# Nanobody substitutions against a methylamine utilization protein

The target is a methylamine utilization protein from Rhodospirillales: MRKAIALLTMGLITVGSTVWACSIVVEQRNRSFLQKEISIKIGDKVIFVNSDDYGHNVYSETDGSSFDIGLQEPGERLSVVFDTPGTVEVKCRIHPRMQLTVEVVE

The starting nanobody, numbered sequentially along its chain: QVQLVESGGGSVQAGGSLRLSCAASGKTLSNYAVGWFRQAPGKEREGVAALKTFNGKTYYADSVKGRFTVSLDNAKNTVYLQMNSLKPEDTALYYCAAARATGGRPLLPRYYDYWGQGTQVTVSA

Predicted starting complex, target first:
Amino acid sequence: MRKAIALLTMGLITVGSTVWACSIVVEQRNRSFLQKEISIKIGDKVIFVNSDDYGHNVYSETDGSSFDIGLQEPGERLSVVFDTPGTVEVKCRIHPRMQLTVEVVE
Amino acid sequence: QVQLVESGGGSVQAGGSLRLSCAASGKTLSNYAVGWFRQAPGKEREGVAALKTFNGKTYYADSVKGRFTVSLDNAKNTVYLQMNSLKPEDTALYYCAAARATGGRPLLPRYYDYWGQGTQVTVSA
Repeated sequence: MRKAIALLTMGLITVGSTVWACSIVVEQRNRSFLQKEISIKIGDKVIFVNSDDYGHNVYSETDGSSFDIGLQEPGERLSVVFDTPGTVEVKCRIHPRMQLTVEVVE
Repeated sequence: QVQLVESGGGSVQAGGSLRLSCAASGKTLSNYAVGWFRQAPGKEREGVAALKTFNGKTYYADSVKGRFTVSLDNAKNTVYLQMNSLKPEDTALYYCAAARATGGRPLLPRYYDYWGQGTQVTVSA
């Protein structure tokens, strides 16, 4: 399984307690999310990348964090922001065995 | 990819109503978060109301709950903001915005990729 390389996009983090949101990349390849689980902070952005030559999808029905991006075409990169703490179960409507757990921490 | 054009702004006396429209083109809004934001002079842009089109769930800022209603007309690819019981503090430039998805409450500007140019709402005492 290929390790996801998080592309860390940061504004400025100072000792004065200002924290900027970061971006994390999750690749979808071979009908899988390359990670099974990620941990992110509130407000972090996850960039979903369809690296297959067929369509994917990213959705969640977790209460308080539900979303559905619809058809994700080959090569498409789509960002989702998670700002509700807790465990978010992320799936693909096209390939039911694709699952990702996103832990959103304070 | 998505173009948003707001309309329906104007001047109204306190207690009045306005309906804003946000016509979308380029893509249907079938799997989008669509939000209304406002910015008064000297203030930051703030979320007012939003809708996740995939399930119809709506979200409102506390300051507008019970007075404002967001809705979608799929056939016209248009999102509306019905604003009732308007107050002078509702005076602002109102923006429509869209994003493919957010994984939380869709009331922060940073979540949105596509923006309209805004329509002015002025509420006089």

All complex structures here are predicted, and every effect on binding is computed from those models rather than measured.

## The middle of CDR3

Gly104Pro in the nanobody scores far below the starting design. The glycine only grazes the target, near Gly64, Asp83 and Thr84, yet with proline the complex can no longer be modelled reliably. The loop may need a backbone shape that the proline ring forbids.

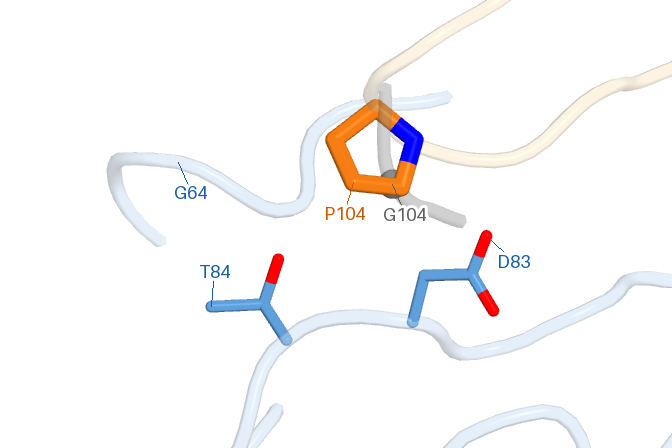
Gly104Pro near target Gly64, Asp83 and Thr84, with the old side chain gray, the new one orange and target residues blue. The close-ups each come from a single predicted structure, whose polar contacts are dashed; the text counts only contacts that most of the models share.

Arg100Leu is predicted to be very harmful. The arginine hydrogen-bonds to the backbone of target Ile69 and Leu71, forms a salt bridge with Glu76 and rests against Leu78. Leucine offers hydrophobic bulk but none of that polar chemistry, and the variant finds no convincing binding mode.

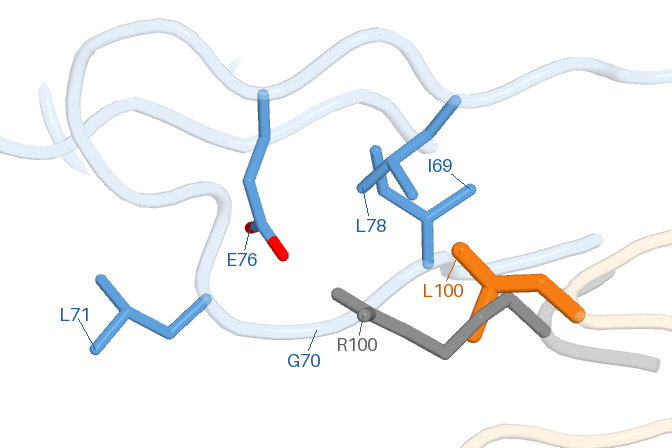
Arg100Leu beside target Ile69, Leu71, Glu76 and Leu78.

Arg100Gln with Gly103Ser is disfavored by the calculation, and its placement is uncertain. Glutamine can donate hydrogen bonds but lacks arginine's charge and reach. The backbone of Gly103 bonds to target Ser65 and pairs with the main chain of Val81, an arrangement serine might disturb. Either substitution could be responsible.

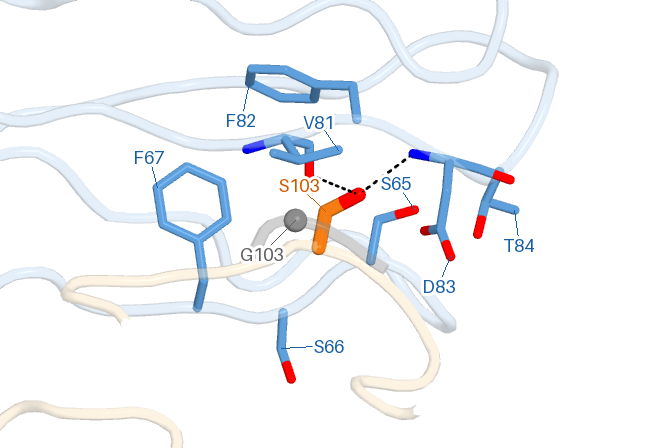
Gly103Ser among target Ser65, Phe67, Val81 and Phe82.

Arg100Glu is expected to reduce affinity sharply. No dependable pose emerges, but the old contacts suggest why: a carboxylate would face target Glu76 and could not donate hydrogen bonds to the nearby backbone.

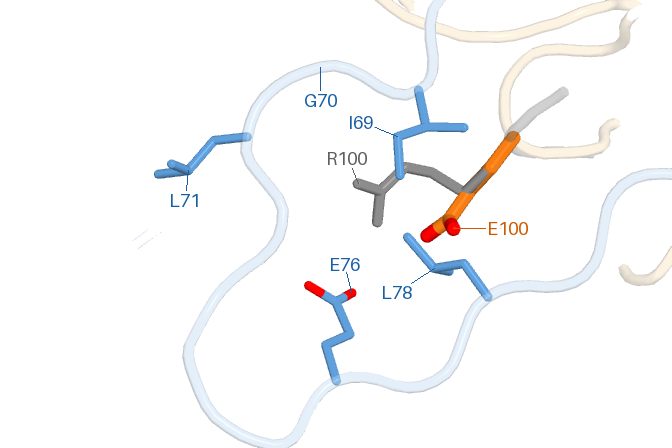
Arg100Glu, laid onto the earlier design's pose, near target Ile69, Leu71 and Glu76.

## CDR2 and position 100

Phe54Gly with Arg100Tyr scores far below the starting design, with no trustworthy pose. Glycine removes the CDR2 ring that lies across target Ser66, Phe67 and Asp68, while tyrosine cannot replace the salt bridge to Glu76. Two contact patches change together, so their shares of the loss are unknown.

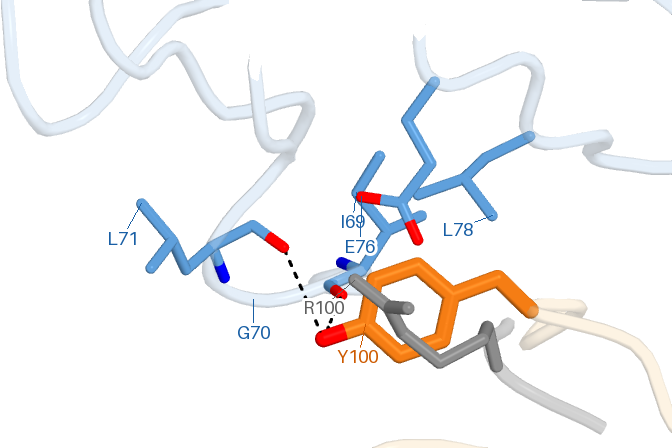
Arg100Tyr beside target Ile69, Leu71, Glu76 and Leu78.

The calculation strongly disfavors Lys57Ser with Arg100Glu, again leaving the binding mode unresolved. Lys57 in CDR2 only brushes target Asp63. Since Arg100Glu alone has a similar effect, this says little about Ser57 except that it offers no rescue.

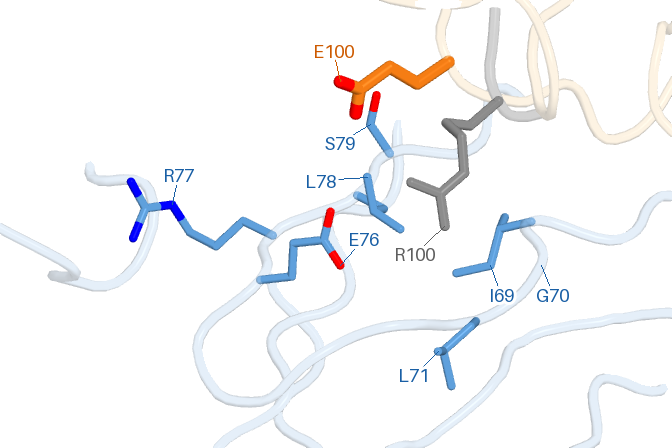
Arg100Glu near target Leu71, Glu76, Arg77 and Leu78.

Arg100Ser is also predicted to do great harm, and the nanobody cannot be placed with confidence. Serine is probably too short to reach the arginine's partners on the target. With hydrophobic, acidic and small polar replacements all scoring poorly, the likely requirement is length, positive charge and hydrogen-bond donors together.

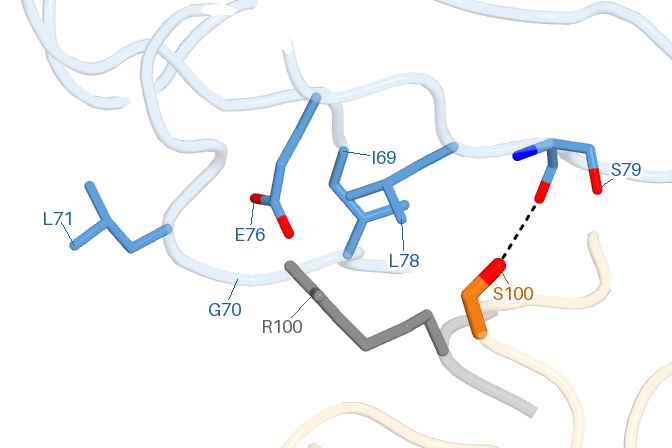
Arg100Ser facing target Ile69, Leu71, Glu76 and Leu78.

## The Asp68 loop and the Val81 strand

Asn31Asp with Gly103Asp scores below the starting design and yields no reliable pose. Asn31 in CDR1 hydrogen-bonds to the backbone of target Asp68 and packs against Ile69 and Gly70. Aspartate there loses the amide donor, while at 103 it brings charge to a close backbone contact. Either could be costly.

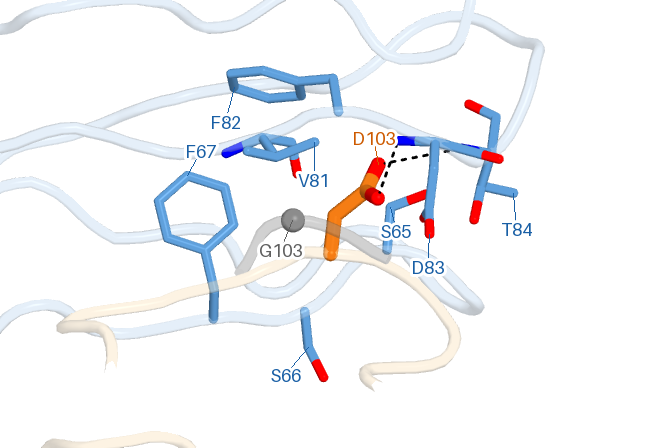
Gly103Asp among target Ser65, Phe67, Val81 and Asp83.

Tyr111Gln, in CDR3, is predicted to be helpful and becomes the current lead. Like tyrosine, glutamine packs against target Val81 and Asp83 and hydrogen-bonds to Asp83, so the ring appears dispensable. Elsewhere, nanobody Arg100 gains packing against target Ile69. The unchanged contacts at 111 do not themselves explain the improvement.

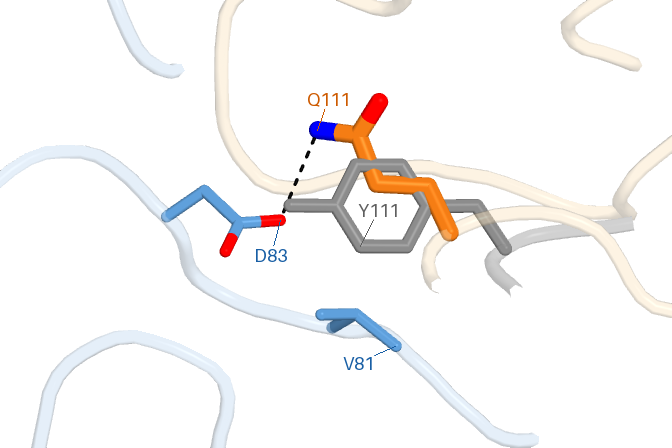
Tyr111Gln against target Val81 and Asp83.

Asn31Ala is expected to reduce affinity relative to the current lead. The hydrogen bond to the target's Asp68 backbone and the packing on Ile69 and Gly70 disappear, and alanine makes no consistent contact. Nanobody Ala101 picks up packing against Ile69, apparently too little to compensate.

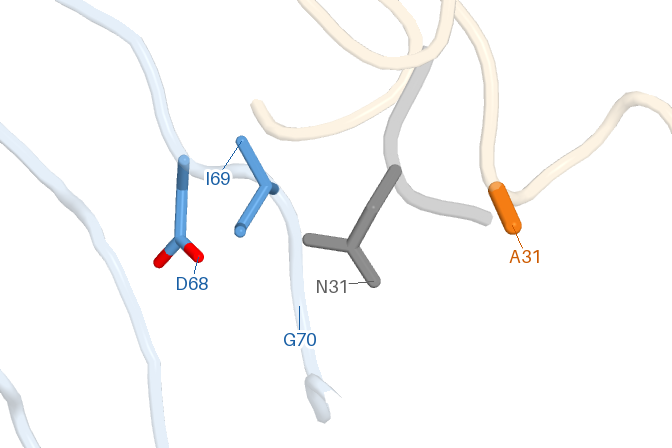
Asn31Ala beside target Asp68, Ile69 and Gly70.

Gly103Lys with Gly104Ser scores far below the current lead, and the pose becomes uncertain. A long, charged side chain may not fit where the nanobody backbone meets target Ser65 and Val81. However, Gly104 also lies close to the target, and losing its flexibility could matter as well.

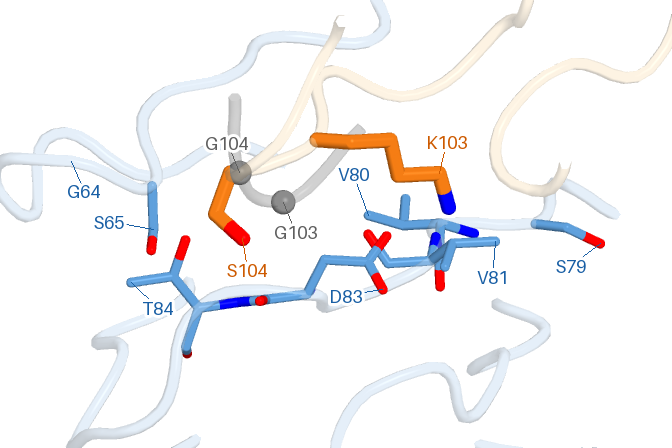
Gly103Lys and Gly104Ser, laid onto the earlier design's pose, near target Gly64, Ser65, Val81 and Asp83.

Gly103Ala is favored by the calculation and joins Gln111 in the current lead. Alanine keeps the main-chain pairing with target Val81 and now packs against Ser65, Phe67 and Phe82, although the hydrogen bond to Ser65 drops out of this model. Neighboring Thr102 gains a hydrogen bond to the target's Val81 backbone. A single methyl group seems to fill a small, largely hydrophobic space.

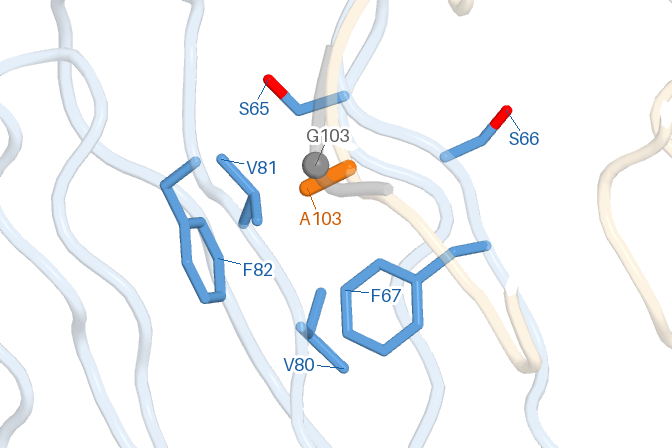
Gly103Ala among target Ser65, Phe67, Val81 and Phe82.

## CDR1 and its neighbors

Asn31Thr is predicted to be harmless but no improvement, and is not kept. In the current lead, Asn31 only packs against target Ile69, so there is little to give up. Threonine sits loosely beside Asp68, Ile69 and Gly70.

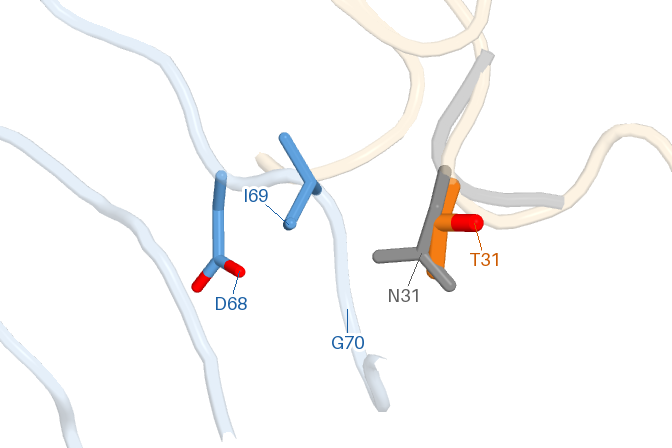
Asn31Thr beside target Asp68, Ile69 and Gly70.

Asn31Thr with Ala33Val scores about level with the current lead, which stays as it is. Threonine trades the packing on target Ile69 for a glancing touch on Asp68. Neither alanine nor valine at 33 engages the target consistently.

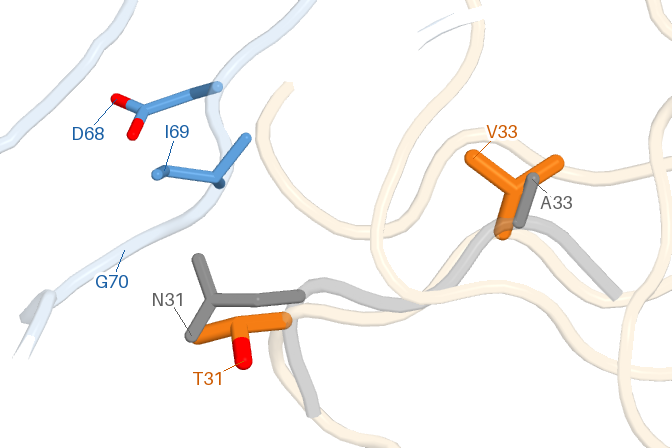
Asn31Thr and Ala33Val, with target Asp68, Ile69 and Gly70.

Asn31Thr with Thr53Ile is expected to enhance affinity, and both enter the current lead. Thr31 now hydrogen-bonds to the backbone of target Asp68 and Ile69, while position 53 in CDR2 has no lasting target contact before or after. Because Asn31Thr alone is neutral, Ile53 may help indirectly, perhaps by positioning CDR1. It is never tested alone, so the gain belongs to the pair.

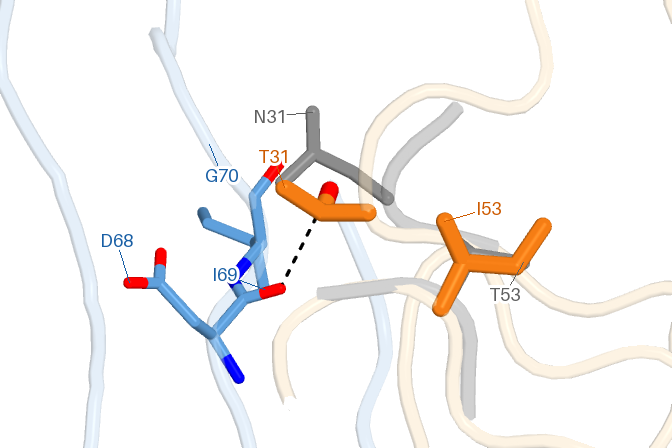
Asn31Thr and Thr53Ile, with target Asp68, Ile69 and Gly70.

Thr31Asn with Pro106Ala scores below the current lead. Asparagine packs against target Ile69 and Gly70 but loses both of threonine's hydrogen bonds. Position 106 makes no stable contact either way, yet CDR3 contacts shift: Thr102 loses its bond to target Val81, Ala103 leaves Ser65, and Ala101 moves from Ile69 to Val80. Nanobody Arg105 gains a salt bridge and hydrogen bond to target Asp83. Proline may brace the loop, but the two substitutions cannot be separated.

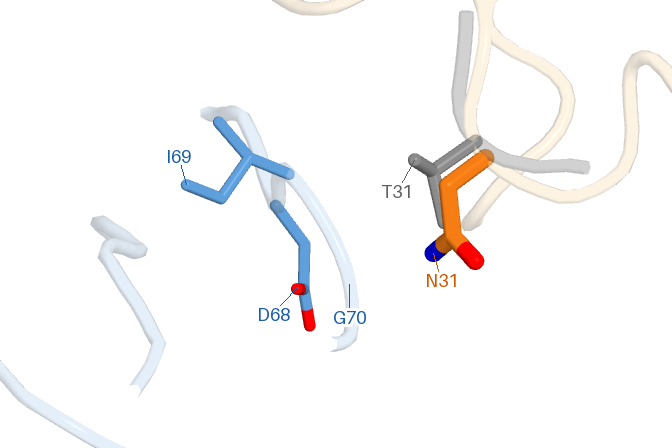
Thr31Asn beside target Asp68, Ile69 and Gly70.

## The Phe67 and Asp83 patches

Phe54Asp is predicted to be very harmful. The ring's packing across target Ser66, Phe67 and Asp68 vanishes, and aspartate holds no contact, plausibly because it is small and shares the charge of Asp68. In CDR3, Thr102, Ala103 and Gln111 each lose a contact. New interactions of nanobody Arg105 with target Asp83, and of Arg110 with Val81, do not make up the difference.

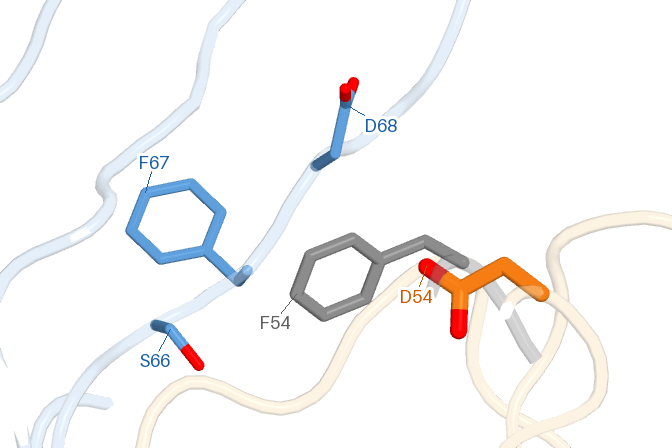
Phe54Asp facing target Ser66, Phe67 and Asp68.

The calculation disfavors Arg110Lys in CDR3. Arginine packs against target Gly43 and forms a salt bridge with Asp83, whereas lysine only skims those residues and Val81. Nanobody Thr31 also loses its bond to target Ile69, and Gln111 its packing on Asp83. The charge is unchanged, so arginine's reach and flat guanidinium group probably matter.

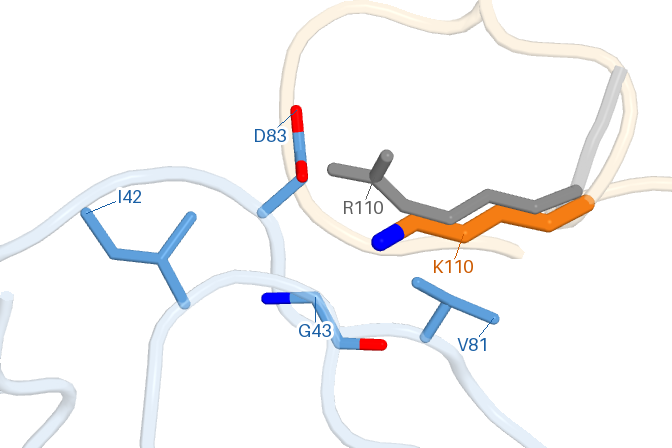
Arg110Lys near target Gly43, Val81 and Asp83.

## The complete interface

The best design carries Asn31Thr, Thr53Ile, Gly103Ala and Tyr111Gln. It scores far above the starting nanobody, and its interface is predicted with confidence.

Its sequence is: QVQLVESGGGSVQAGGSLRLSCAASGKTLSTYAVGWFRQAPGKEREGVAALKIFNGKTYYADSVKGRFTVSLDNAKNTVYLQMNSLKPEDTALYYCAAARATAGRPLLPRQYDYWGQGTQVTVSA

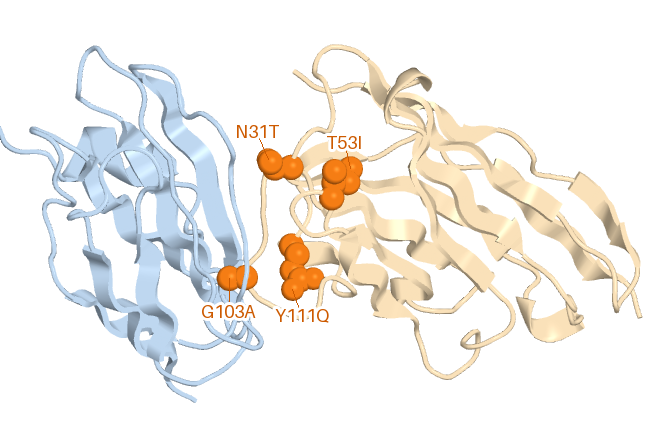
The final complex, with the target pale blue, the nanobody pale orange and side chains that differ from the start as orange spheres.

Along the target loop from Ser65 to Leu71, the predictions favor hydrogen bonds to exposed backbone, supported by hydrophobic packing. Nanobody Arg100 supplies both and adds a salt bridge to target Glu76. Phe54 provides a broad nonpolar face over target Ser66 to Asp68, Lys52 bonds to the Ser66 backbone, and Ala101 packs against Phe67 and Ile69. Position 31 suits a small polar side chain, best represented by threonine in combination with Ile53.

At the target's Val81 strand, the models favor a closely fitted CDR3. Thr102 and Ala103 bond to that backbone, and Ala103 nestles against target Phe67 and Phe82, with its bond to Ser65 present in the final model. Around target Asp83, the preferred partners are arginine at 110 and glutamine at 111, with nanobody Leu108 packing alongside.

The calculations argue against replacing Arg100, or placing aspartate at 54, proline at 104, alanine at 31 or lysine at 110. Side chains larger than alanine at 103 also look risky, although they appear only alongside other substitutions.